Designing a minibinder against a Sphingomonas acyl-CoA thioester hydrolase

The target is an acyl-CoA thioester hydrolase from Sphingomonas xinjiangensis, or possibly one domain of it. The binder is a helical protein of 71 residues.

Target sequence: MSDASTTTEMLIEVMPRDLNSAGLIDTAAYLRWVQAVVIRHWERFASKAAQDSTLWSAVKHVVSHEAAGRHEDHLVAHTRIKKLKGVRALFITTVTSGEKLLAEIESTWVCLDSSTKLPKALDPEVVRNFL

Starting binder: MDFQFEDPTEYVVRIVYIILQDAEDDDDDWDDDPDEYEELVLSILEQLGISEEYYDLVEELFDEYKKLKKQ

The target's site spans strand residues S57 to K60, K83, K85, R88 to L90, V110 and L112, together with the loop residues G86, V87 and T116 to P119. It mixes hydrophobic side chains with positive charges, and the binder meets it mainly through its first two helices and the loop between them.

Every structure and every effect on binding described here comes from computation, not measurement. Each candidate carries substitutions in the binder and is compared with the reference, the best design so far.

1. If we swap in F3→E and W30→Q, does the binder hold onto the target any differently? Yes, it is predicted to lose hold. Binder F3, near the chain's start, lies against target K117, and W30, in the connecting loop, covers target K83, R88, A89 and L90. Neither polar replacement makes steady contact, and binder D29 loses its backbone hydrogen bond to K83. Lost aromatic packing may be responsible, but we cannot apportion the blame. The starting design remains the reference.

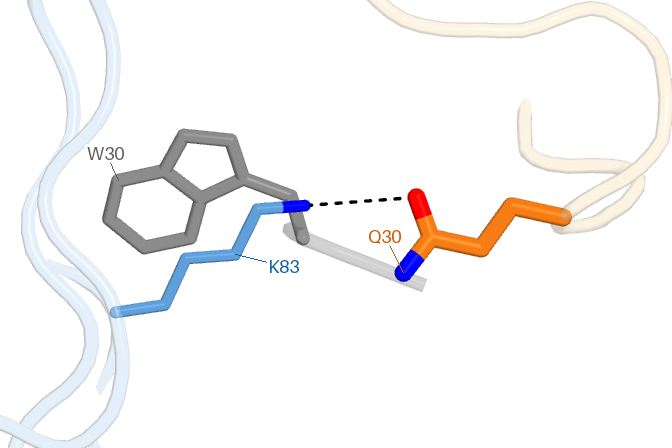
W30→Q near target K83, with the old binder laid onto the new pose; in the close-ups, the old side chain is gray, the new one orange and target residues blue. These views use one predicted model apiece and draw its polar contacts as dashes; only those that persist from model to model count as bonds in the text.

2. Would the binder bind better or worse after Q47→N? Neither; the prediction is similar. This second-helix residue hydrogen-bonds to target S57 and the backbone of A58, and the shorter amide reaches both. Binder S43 adds a hydrogen bond to the backbone of target V59, without evident benefit. Q47 stays.

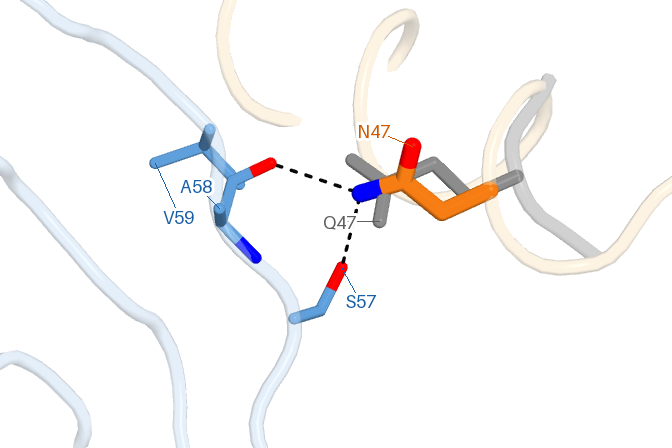
Q47→N with target S57, A58 and V59.

3. What does D29→Q do to affinity? Nothing meaningful; computed affinity holds steady. At the end of the first helix, either residue rests against target K83 and makes a backbone hydrogen bond to it, which needs no negative charge. Binder D26 gains a salt bridge to target K85, but the reference is unchanged.

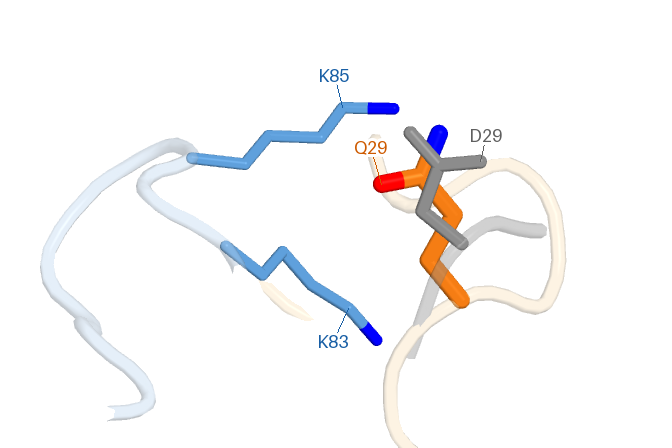
D29→Q with target K83 and K85.

4. What is the call on L40→M: keep, cut, or indifferent? Keep; predicted binding improves. In the second helix, methionine touches the same target residues as leucine: V59, R88 and V110. The contacts alone do not explain the gain, though a flexible, unbranched chain may fit this surface more closely. This candidate becomes the reference.

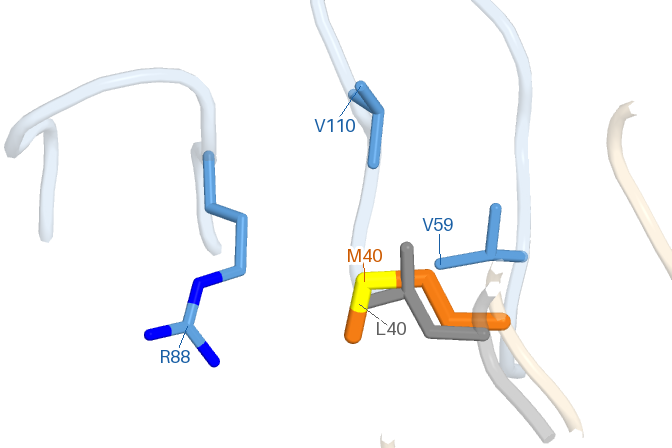
L40→M with target V59, R88 and V110.

5. Compared with the reference, does I18→Y improve binding? No, modelled binding declines. Both residues reach from the first helix to target L118 and P119, so the larger, more polar ring may simply fit less well. Elsewhere, binder S43 gains a hydrogen bond to the backbone of target A58, while binder D27 loses a salt bridge that the reference makes with target K85. We retain I18.

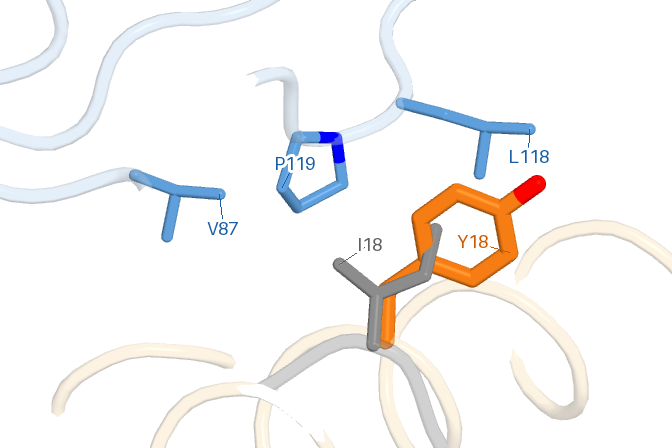
I18→Y with target V87, L118 and P119.

6. With W30→Q alone, does the binder hold on any differently? Not really; the predicted hold is as before. The tryptophan's packing against target K83, R88 and L90 disappears, while binder D26 gains a salt bridge to K83 that may compensate. This hints that F3→E, or the pairing, hurt the first candidate, although that one lacked M40. W30 stays.

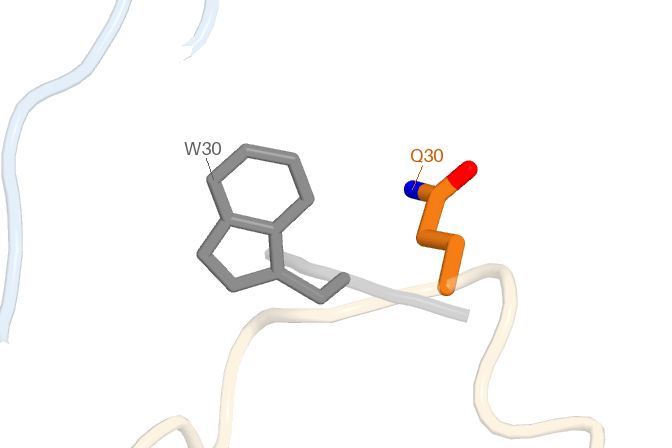
W30→Q, with the old binder laid onto the new pose and no target residue close enough to draw.

7. Would binding be better or worse after F5→D and W30→F? Neither, it is expected to be similar. Phenylalanine at 30 preserves the contacts with target K83, R88 and L90 and adds A89, while position 5 has no steady partner before or after. Binder M1 gains a backbone hydrogen bond to target S115, but binder F3 leaves K117 and D27 loses its bridge to K85. We carry neither substitution forward.

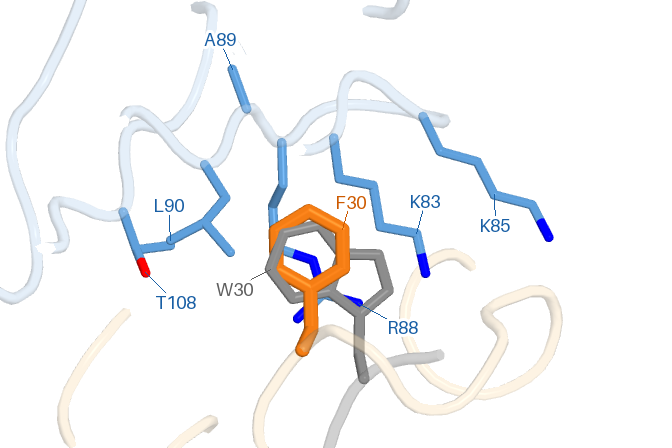
W30→F with target K83, K85, R88, A89, L90 and T108.

8. What do W30→Y and Q47→I do to affinity? They lower it sharply in the prediction. Tyrosine loses the tryptophan's steady contacts, and isoleucine touches target S57 but cannot hydrogen-bond to it or to the A58 backbone. Binder D26 gains a bridge to target K83 as D27 loses its bridge to K85. Since W30→Q sheds the same packing harmlessly, the missing amide at 47 is the likelier cause, though it is not tested alone. The reference stands.

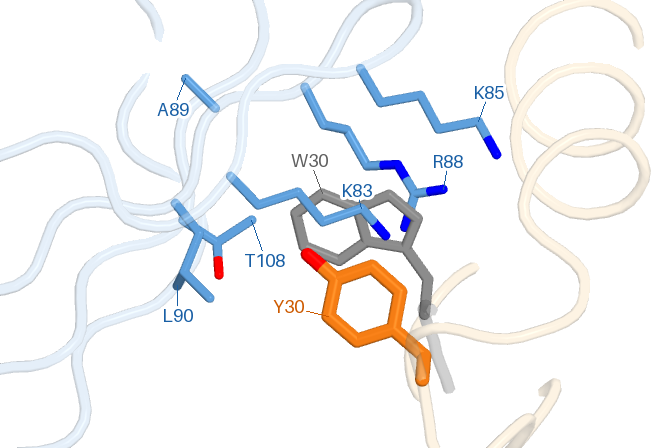
W30→Y with target K83, K85, R88, A89, L90 and T108.

9. Keep, cut, or indifferent on D26→H with D63→A? Keep; computed binding improves. In the first helix, position 26 trades a salt bridge with target R88 for packing against K85 and G86. Binder D29 and W30 also settle against K85, while D27 loses its bridge there. Position 63, in the third helix, has no steady target contact either way. Closer packing around K85 is a plausible reason, but both substitutions also remove negative charge, and neither is isolated. Both enter the reference.

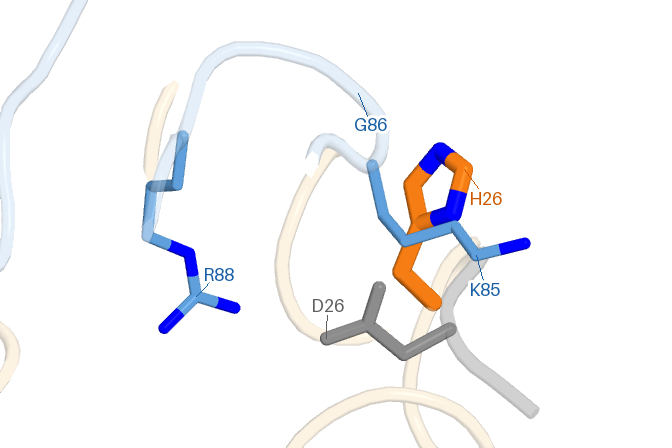
D26→H with target K85, G86 and R88.

10. Does I15→L improve on the reference? No, predicted binding is on a par. Either hydrophobic isomer in the first helix meets the ring of target P119, so the branching seems unimportant. Binder Q47 picks up packing against target S57, to no clear effect. I15 stays.

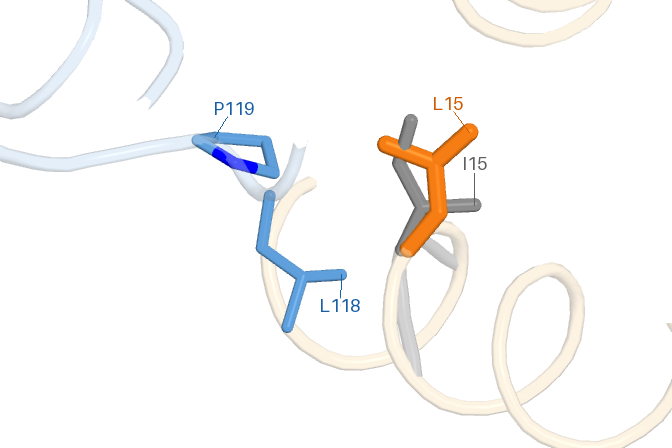
I15→L with target L118 and P119.

11. If we swap Q47→N into this newer reference, does the hold change? Not really, according to the model. The amide again hydrogen-bonds to target S57 and the A58 backbone, and binder L48 gains contact with target L112. We stay with glutamine.

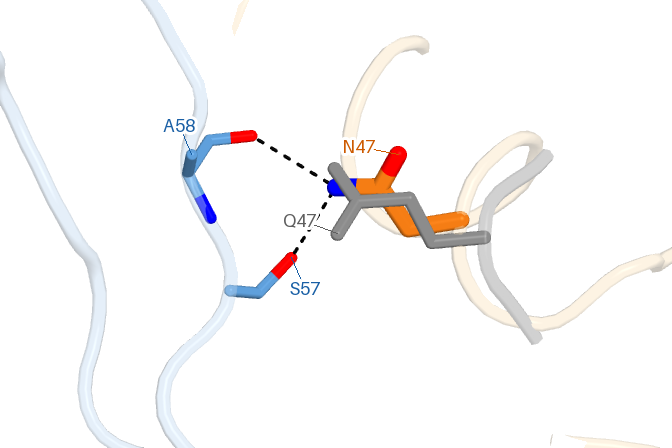
Q47→N with target S57 and A58.

12. Would the binder do better or worse after D32→S? Neither; we expect similar binding. In the connecting loop, a salt bridge to target R88 becomes a hydrogen bond to the same arginine. A neutral polar partner appears sufficient here, though D32 remains.

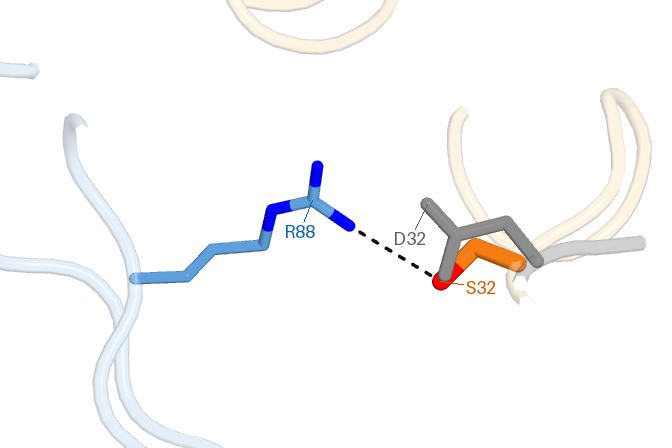
D32→S with target R88.

13. What does F5→D alone do to affinity? Nothing meaningful in the prediction. In the present reference, binder F5 rests on target K117, and aspartate makes no steady contact despite its opposite charge. This packing near the chain's start seems to contribute little. The reference is unchanged.

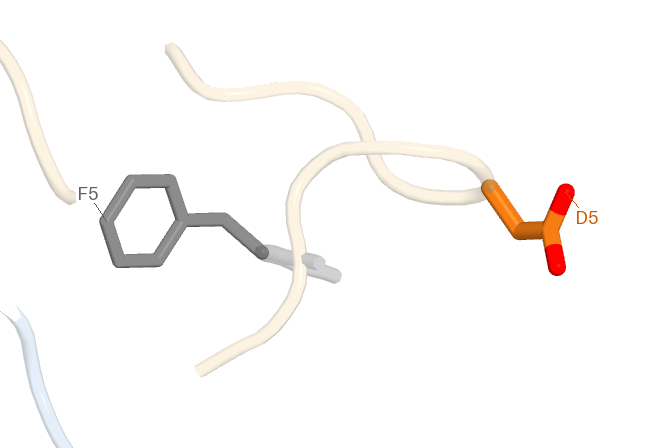
F5→D, with the old binder laid onto the new pose and no target residue near enough to show.

14. What is the call on E46→R with Q47→N? Indifferent; modelled binding is flat. The charge reversal falls at a second-helix position with no steady target contact, and N47 preserves the bonds to target S57 and A58. Binder S43 gains a hydrogen bond to the backbone of target V59, while H26 slips off K85. Neither substitution is adopted.

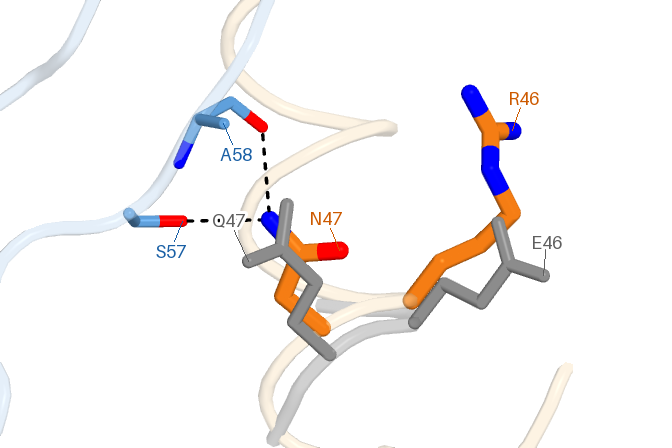
Q47→N and E46→R with target S57 and A58.

15. Does F5→L bind better than the reference? No, it is predicted to be on a par. Leucine is hydrophobic, yet like aspartate it loses the contact with target K117, again at no evident cost. F5 stays.

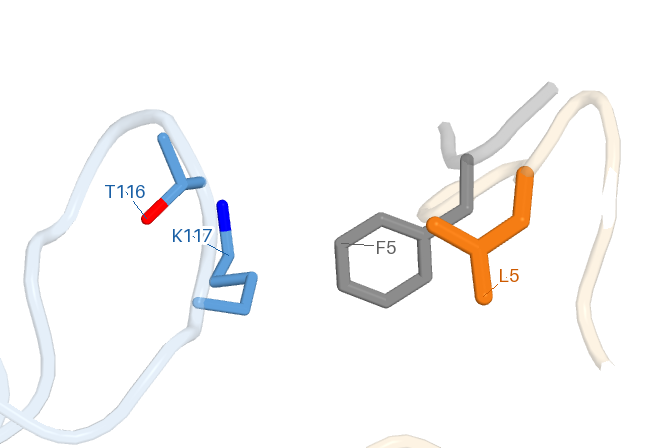
F5→L with target T116 and K117.

16. If we swap in Y54→F, is the hold any different? Not really; the computed hold is the same. The substitution removes a hydroxyl in the third helix, where neither ring steadily touches the target. We retain Y54.

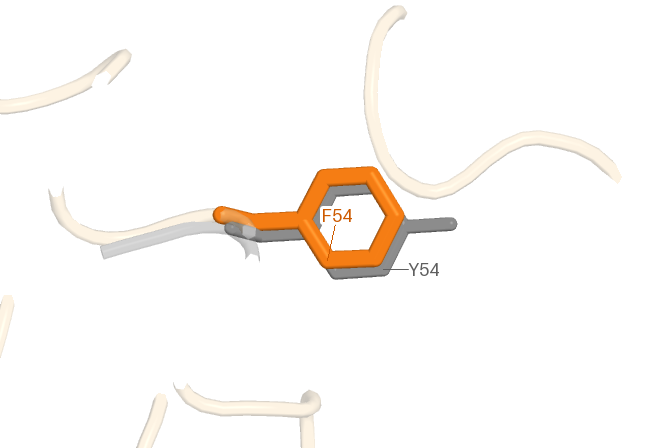
Y54→F, with no target residue close enough to draw.

17. Would binding be better or worse after I18→V and I44→L? Worse, the prediction says. The smaller valine keeps target P119 but loses L118, and leucine in the second helix keeps target V59 and V110 but loses L112. Each leaves hydrophobic surface less covered, so either or both could be responsible. Both isoleucines stay.

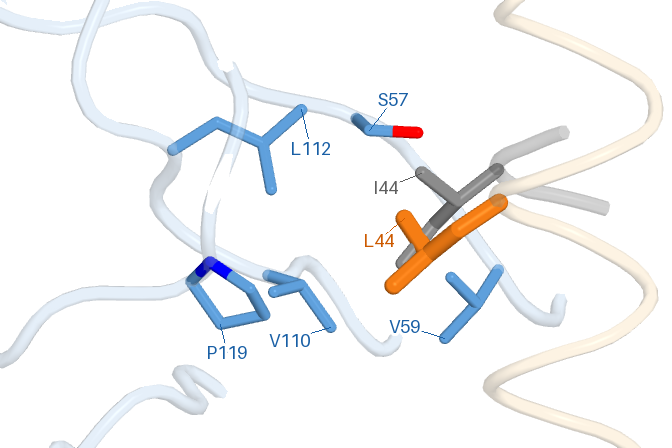
I44→L with target S57, V59, V110, L112 and P119.

18. What does S43→T do to affinity? Nothing meaningful; predicted affinity holds steady. Threonine keeps this second-helix position against target V59 but loses serine's hydrogen bond to the A58 backbone. That bond seems dispensable, and the reference stands.

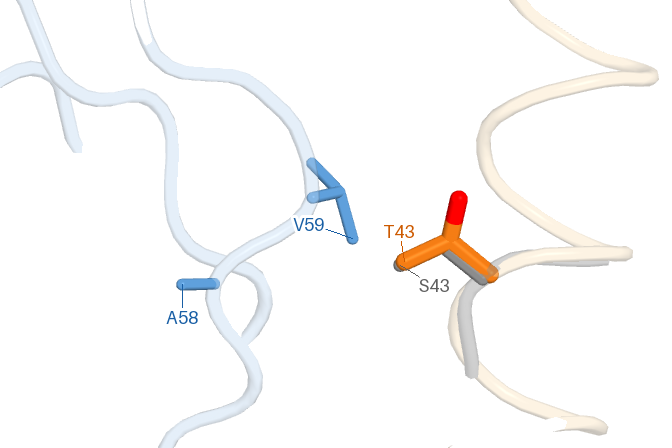
S43→T with target A58 and V59.

The best design overall is the ninth candidate, carrying L40→M, D26→H and D63→A. It is predicted to bind far better than the start, with a confidently modelled interface.

Final binder: MDFQFEDPTEYVVRIVYIILQDAEDHDDDWDDDPDEYEEMVLSILEQLGISEEYYDLVEELFAEYKKLKKQ

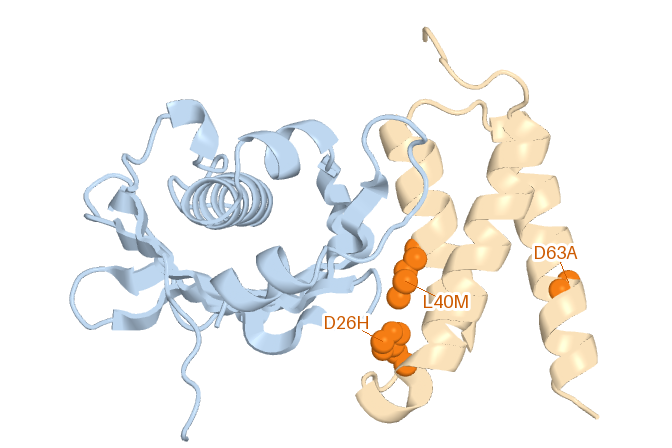
The final complex, with the target pale blue, the binder pale orange and the side chains that differ from the start shown as orange spheres.

What does this target want from a binder? The predictions favor well-fitted hydrophobic side chains on two patches. Methionine at binder position 40 and isoleucine at 44 serve the strand surface around target V59, V110 and L112. Isoleucine at 18 covers target L118 and P119, with isoleucine or leucine at 15 alongside. Next to the strand patch, they favor an amide at 47, glutamine or asparagine, bonding to target S57 and the A58 backbone.

Around the target's positive charges, acidic partners are not always preferred. Histidine at 26, against target K85 and G86, is favored together with alanine at 63, and positions 29 and 32 accept neutral polar residues. Binder Y11 at target K117, D22 at V87 and R88, and E36 at K60 also form part of the interface, but their importance is untested.

Binder positions 5, 43, 46 and 54 tolerate the changes tried, and position 30 accepts glutamine or phenylalanine in some settings. The predictions argue against tyrosine at 18 and against the pairs I18→V with I44→L, F3→E with W30→Q and, most strongly, W30→Y with Q47→I.